# Tuning a minibinder against a SUKH-3 immunity protein

The starting design was a 64-residue minibinder that laid a four-stranded sheet against its target, a SUKH-3 immunity protein from an Actinomycetes toxin-antitoxin system. All structures described here were computer models, and every binding outcome was predicted from them rather than measured.

Target sequence: MIELGADPVGRIRQIFAAAVADGLRGDSVSGASDAEIDAWATGQGARAVPAAVREVLRLLGRDHGLWLAGSSLGVVAVQRQAKNHLVATLPSLGDPLVDPEGALVLVDHQSYTFHVVDGADLDLPDPPVWLVTEREGSEKRWGTVSFWFRALTPDVARLRERLEIMQELDSGRVPGWARFIEPR

Starting design: RRRDLFVFYYRDEDGDNWVEFYYTDEDGNDHMYVVLVSDFDEEMLDWIEDRFGGRYRIFFFRFR

Predicted structure:
């Protein structure tokens, strides 16, 4: 039995593989190279990339497909500007992070909501992820990156149900994102 | 007639609150947005109606 805290890389791969086995097309995403991931982290001022973060970005770091669709996620979409916005927001929320300058911004939703790993936690293989919302607050919403990744992973059955409902109520064209879901 | 906007919202097994938006804009582009929210309240629903209600017929679905 694999200890959940001892193999976050394997856990992330398993979560991804299960989604694909359920009918999510694997070519709906594209991963980043280690060189791209390292440059991305350095560009944000981070000292390291936790193993769990690296594995997520290896899977979908260039194009995150249906993972949190509509938000910016990964090494292309989330750059220094997102980090600057986060750092500007944190004082009004009581400076919740130990090392905001060294933090990694994983997700940026319109400079309003951020998913963040504290710079002080970058030596952990599977650190907590903070949810930071401008003018509302911050919290350590997910205890580990691997739990965060599971929470964001598309549920193929749910997506098929969405398509069914939409087609029953509106017989318009099939939305483009449906191509990433294997037909039943 | 107005195009349709589908809004699905639910709380997952970990207690996270999700809102999903599905629509096609006037240029024919398909949109899918998945947003984490603090809570499902009347203010959130009013915001969605205010933002989209003039251009879209909105269907709200609560799951679980």
């Amino acid at each position: 039995m694999i200890e959940l805290g001892a193999d976050p890389v394997g856990r992330i791969r398993q979560i991804f593989a299960a989604a694909v086995a359920d009918g999510l097309r694997g070519d709906s995403v594209s991963g980043a190279s280690d060189a791209e991931i390292d440059a991305w982290a350095t560009g944000q001022g981070a000292r390291a990339v936790p193993a769990a973060v690296r594995e997520v970005l290896r899977l979908l770091g260039r194009d995150h497909g249906l993972w949190l669709a509509g938000s910016s996620l990964g090494v292309v979409a989330v750059q220094r500007q997102a980090k600057n916005h986060l750092v500007a927001t944190l004082p009004s929320l009581g400076d919740p992070l130990v090392d905001p300058e060294g933090a990694l911004v994983l997700v940026d939703h319109q400079s309003y909501t951020f998913h963040v790993v504290d710079g002080a936690d970058l030596d952990l293989p599977d650190p907590p992820v903070w949810l930071v919302t401008e003018r509302e607050g911050s919290e350590k919403r997910w205890g580990t990156v691997s739990f965060w990744f599971r929470a964001l992973t598309p549920d193929v059955a749910r997506l098929r149900e969405r398509l069914e409902i939409m087609q029953e109520l509106d017989s318009g064209r099939v939305p483009g994102w449906a191509r990433f879901i294997e037909p039943r | 007639r107005r195009r349709d906007l589908f809004v699905f919202y639910y709380r997952d097994e970990d207690g996270d609150n999700w809102v999903e938006f599905y629509y096609t804009d006037e240029d024919g582009n398909d949109h899918m947005y998945v947003v984490l929210v603090s809570d499902f309240d009347e203010e959130m629903l009013d915001w969605i109606e205010d933002r989209f209600g003039g251009r879209y017929r909105i269907f709200f679905f609560r799951f679980r």

The binder's Phe6, Phe8, Tyr22, Phe59, Phe61 and Phe63 covered a target helix bearing Arg162, Ile165, Met166 and Leu169. Acidic binder residues paired with target arginines, while the third strand ran beside the target loop from Leu66 to Gly70. Each new design was built on, and compared with, the best so far, called the baseline.

## The third strand and the Arg173 loop

Our calculations indicated that Asp30Ala strongly disfavored complex formation. From the third strand, Asp30 had formed a salt bridge with the target's Arg173, rested against Pro175 and hydrogen-bonded to the backbone of Gly176. Alanine offers neither charge nor a side-chain hydrogen bond, which may explain why the design could not be placed reliably on the target. Asp30 stayed.

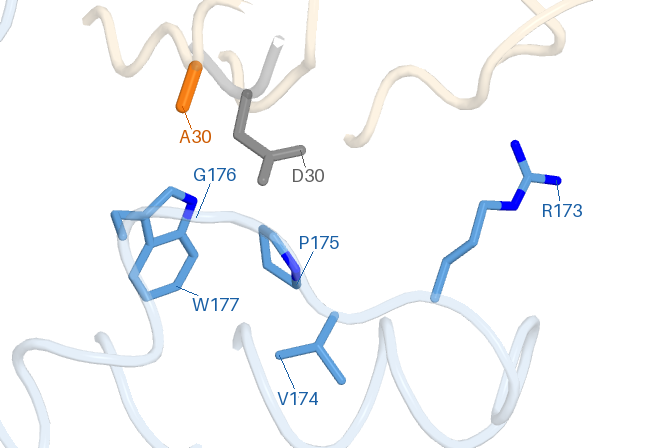
Asp30Ala, with the old side chain in gray, the new one in orange and target residues Arg173 to Trp177 in blue. Dashes in these pictures mark polar contacts in a single prediction; the description keeps to bonds found in a majority of the models.

## The aromatic face and the target helix

For Phe8His, predicted binding was much lower. Phe8, on the first strand, had lain against the target's Arg162 and Ile165, whereas the histidine design had no dependable binding geometry. A smaller, more polar ring probably made a poor partner for isoleucine and the hydrocarbon stem of arginine.

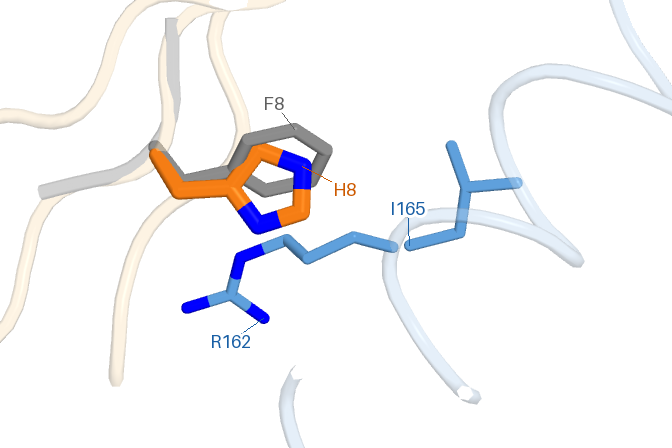
Phe8His, overlaid on the earlier design's pose, with target Arg162 and Ile165.

Phe6Tyr with Tyr22His was likely detrimental to binding, by our predictions. Phe6, on the first strand, had touched the target's Met166 and Leu169, and Tyr22, on the second, had met Arg162, Met166 and Trp177. The new contacts were uncertain. Both substitutions brought more polarity to a largely nonpolar patch, so either could have been responsible.

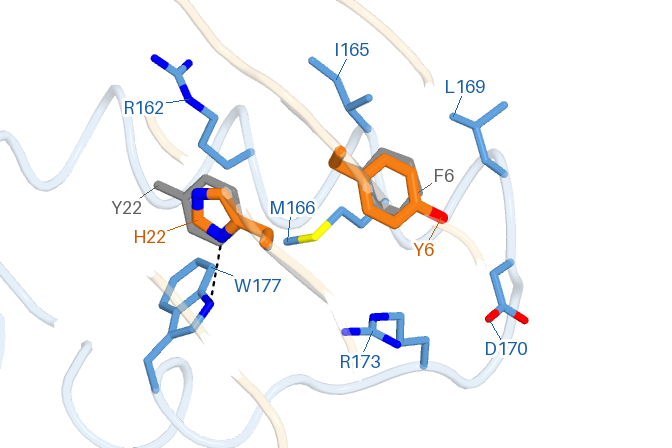
Phe6Tyr and Tyr22His among target residues including Arg162, Met166, Leu169 and Trp177.

In a word, the prediction for Phe8Glu with Tyr22Trp was worse, and by a wide margin. No convincing complex emerged. Glutamate might have paired with the target's Arg162, but it removed the ring beside Ile165, while tryptophan may have been too bulky for the space near Met166 and Trp177.

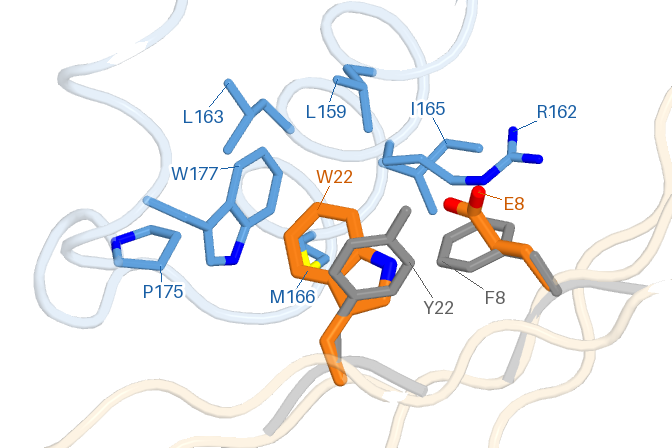
Phe8Glu and Tyr22Trp, overlaid on the earlier pose, near target Arg162, Ile165, Met166 and Trp177.

The design carrying Asp4Tyr and Phe8Gly was predicted to be a far weaker binder than the baseline, and its placement was unresolved. Replacing Asp4, on the first strand, removed a negative charge near the target's Asp170. Any relief was probably outweighed by glycine, which leaves no side chain to cover Arg162 and Ile165 and tends to destabilize strands. The starting design remained the baseline.

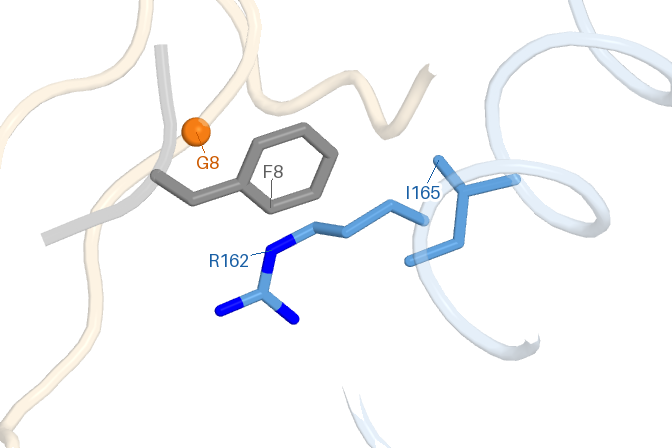
Phe8Gly, overlaid on the earlier pose, beside target Arg162 and Ile165.

## Around the third strand

Our calculations indicated that Ser38Arg favored complex formation. Ser38, in the loop after the third strand, had made no lasting contact, but the longer, positively charged arginine formed a salt bridge with the target's Glu136. Elsewhere, the binder's Phe6 gained contact with target Asp170, and Phe63 drew away from target Glu161 and Ile165. The new charge pair was the likeliest source of the gain, and this design became the baseline.

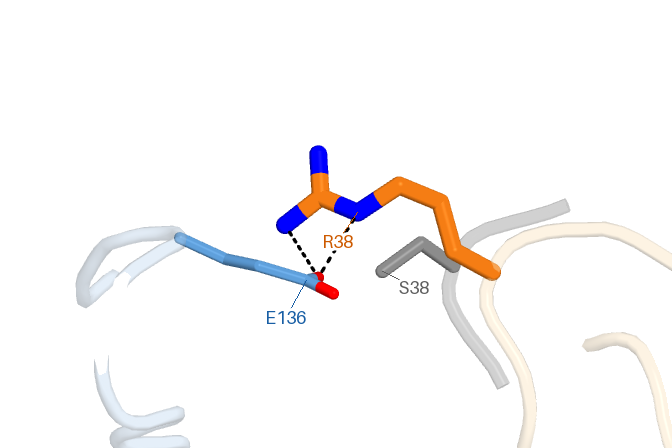
Ser38Arg with target Glu136.

For Tyr22Ser with Tyr33Leu, computed binding was far lower, and the pair was dropped. Tyr22 had nestled among the target's Arg162, Met166 and Trp177, while Tyr33, on the third strand, had covered Gly70. The model gave no trustworthy arrangement afterward. Losing either broad ring could have left the surfaces poorly matched.

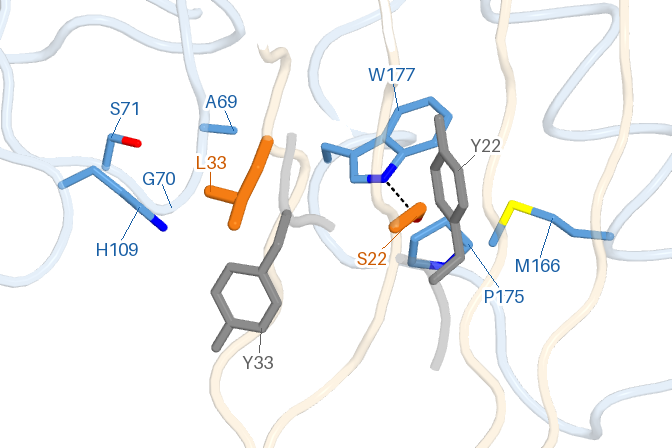
Tyr22Ser and Tyr33Leu with target residues including Gly70, Met166 and Trp177.

## The arginine-rich surface

Tyr10His with Glu42Gln was predicted to be beneficial relative to the baseline. On the first strand, histidine leaned on the target's Arg158 just as tyrosine had. Position 42, in the binder's helix, had no persistent target contact before or after losing its charge. The contacts did not explain the gain, but both substitutions were carried forward.

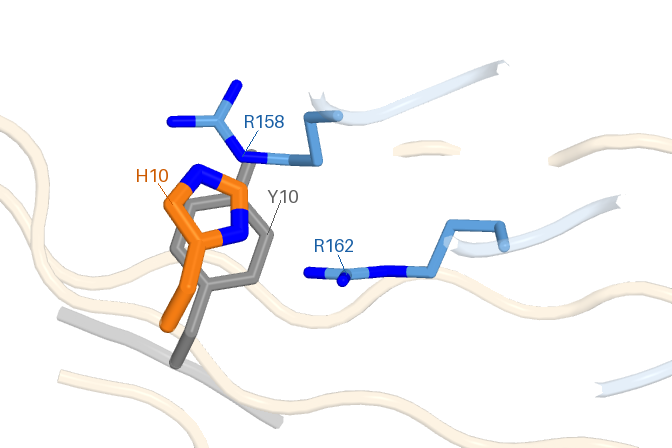
Tyr10His with target Arg158 and Arg162.

Summed up briefly, the prediction for Asp14Asn with Phe63Tyr was much worse. At loop position 14, neutral asparagine still touched the target's Phe147 but lost the salt bridge to Arg150. On the fourth strand, the ring at 63 shifted from target Arg162 and Ile165 to Arg158 and Glu161, perhaps because its new hydroxyl preferred polar surroundings. Either change could have been costly. Added contacts from binder Asp16, Trp18 and Val35 to target Arg141, Leu152 and His109, respectively, did not rescue the design.

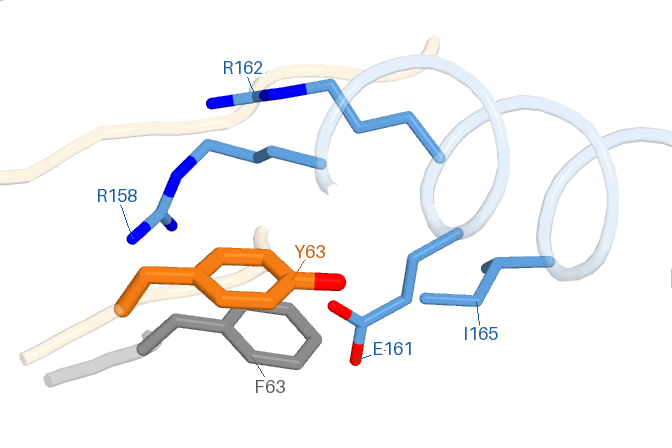
Phe63Tyr with target Arg158, Glu161, Arg162 and Ile165.

As a variant of the baseline, Asp16Glu with Glu20Tyr was modelled as a much weaker binder and was discarded. On the second strand, Asp16 and Glu20 had formed salt bridges with the target's Arg141 and Arg162, respectively. The new complex was too uncertain to interpret. Exchanging Glu20's charge for a bulky ring seemed the harsher change, although the longer acid at 16 could also have contributed.

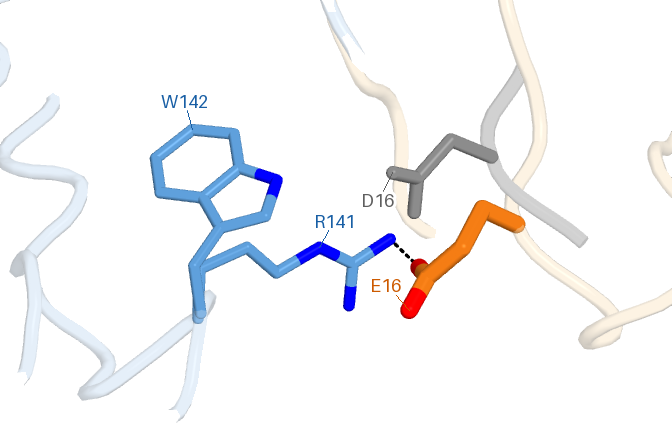
Asp16Glu with target Arg141 and Trp142.

## The end of the target helix and its adjoining loop

Our calculations indicated that Asp4Asn with Phe59Leu favored complex formation. Where Asp4 had sat near the like charge of the target's Asp170, asparagine made a hydrogen bond to it. On the fourth strand, Leu59 only grazed target Leu169, against which phenylalanine had rested. Turning repulsion into a hydrogen bond plausibly helped, though neither substitution was tested alone. Both entered the baseline.

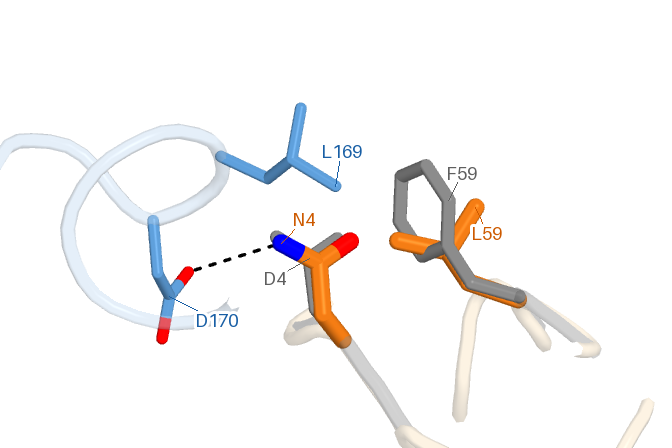
Asp4Asn and Phe59Leu with target Leu169 and Asp170.

For Thr24Val with Asp50Arg, predicted binding held about steady. On the second strand, valine settled against the target's Arg173, which threonine had only brushed, while helix position 50 stayed out of regular contact. Binder Asn4 gained a hydrogen bond to the backbone of target Leu169, but Met32 lost touch with target Leu66 and Leu159. These shifts may have cancelled out, and the baseline was unchanged.

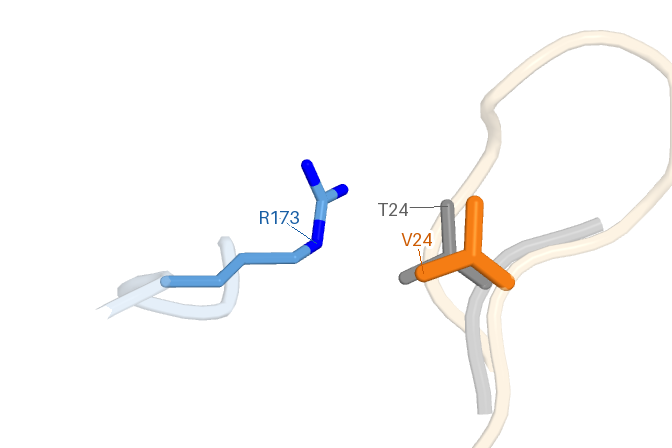
Thr24Val with target Arg173.

## Across the face of the sheet

Arg3Asp with Phe8Leu was expected to be highly detrimental to binding and was not kept. Arg3, in a loop, had no stable target partner, and the new design had no well-defined position on the target. Leucine is hydrophobic but may not have reproduced Phe8's flat fit against target Arg162 and Ile165. The charge reversal at position 3 could also have mattered.

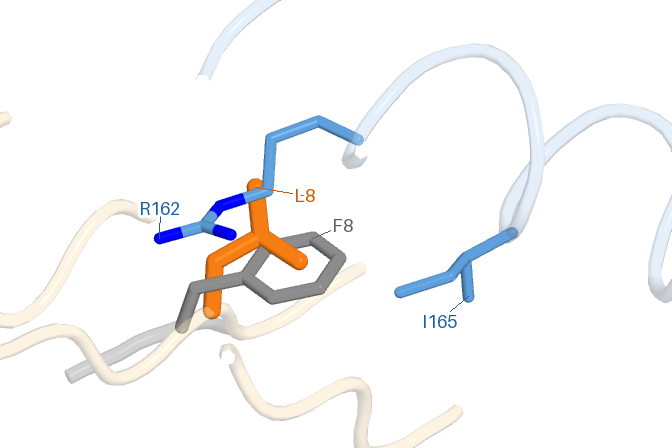
Phe8Leu, overlaid on the earlier pose, with target Arg162 and Ile165.

In a word, the prediction for Met32Trp was worse. Methionine, on the third strand, had fitted among the target's Leu66, Ala69, Leu159 and Trp177, and tryptophan kept all but Leu159. Binder Tyr22 also lost target Arg162, although Trp18 gained target Leu152. The rigid, larger ring probably suited this pocket less well than flexible methionine, which was retained.

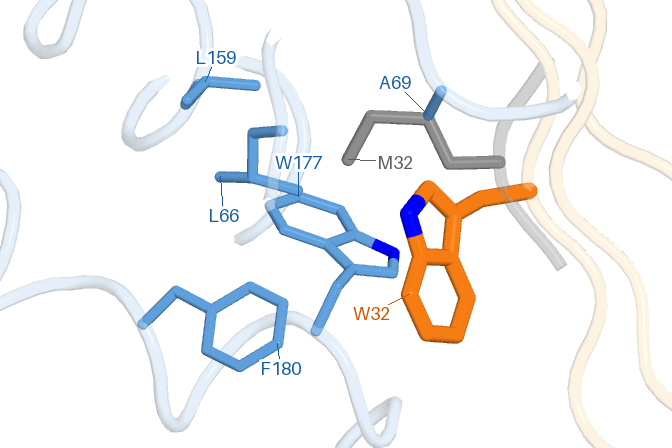
Met32Trp with target Leu66, Ala69, Leu159, Trp177 and Phe180.

The design with Asp16Asn and Val34Ile was predicted to be about as effective a binder as the baseline. At position 16, a hydrogen bond replaced the salt bridge to the target's Arg141. Position 34, on the third strand, kept its backbone hydrogen bond with target Ala69, as might be expected of similar, strand-favoring residues. Binder Asn4 gained a hydrogen bond to target Leu169's backbone, and Met32 lost target Leu159. Neither substitution was adopted.

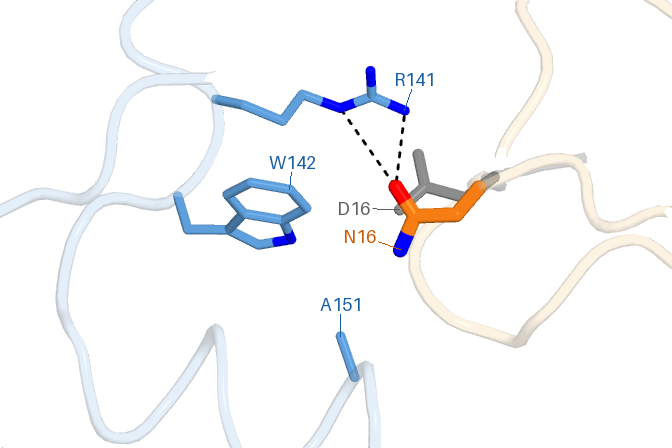
Asp16Asn with target Arg141, Trp142 and Ala151.

## The whole interface

The best design combined Asp4Asn, Tyr10His, Ser38Arg, Glu42Gln and Phe59Leu. It was predicted to bind far better than the starting design, with a confidently modelled interface.

Final design: RRRNLFVFYHRDEDGDNWVEFYYTDEDGNDHMYVVLVRDFDQEMLDWIEDRFGGRYRILFFRFR

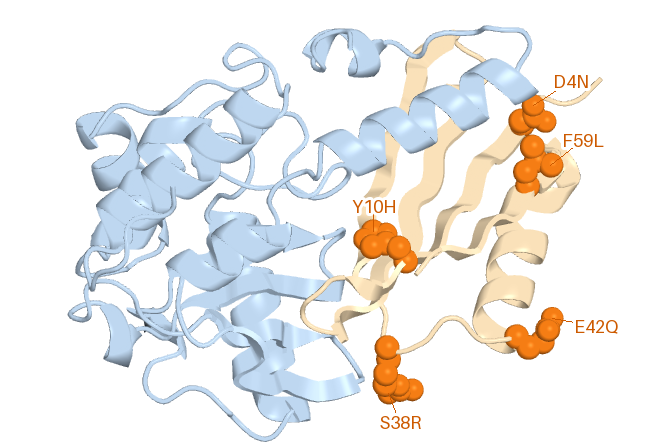
The final complex, with the target in pale blue, the binder in pale orange and side chains that differ from the start as orange spheres.

The predictions favored a binder that covered the target helix with aromatic residues at positions 6, 8, 22, 61 and 63 and tucked a flexible methionine at 32 beside target Trp177. Single substitutions gave the clearest support to Phe8, Met32, Asp30 beside target Pro175 and Gly176, and arginine at 38. Evidence from paired substitutions was less direct, but it favored acids at 14 and 20 facing target Arg150 and Arg162, and a neutral hydrogen-bonding residue at 4 facing target Asp170.

The models argued against shrinking the central rings or making them more polar, enlarging residue 32, or removing the acids at 14, 20 and 30. Position 16 appeared more forgiving of a lost charge, with asparagine still reaching the target's Arg141.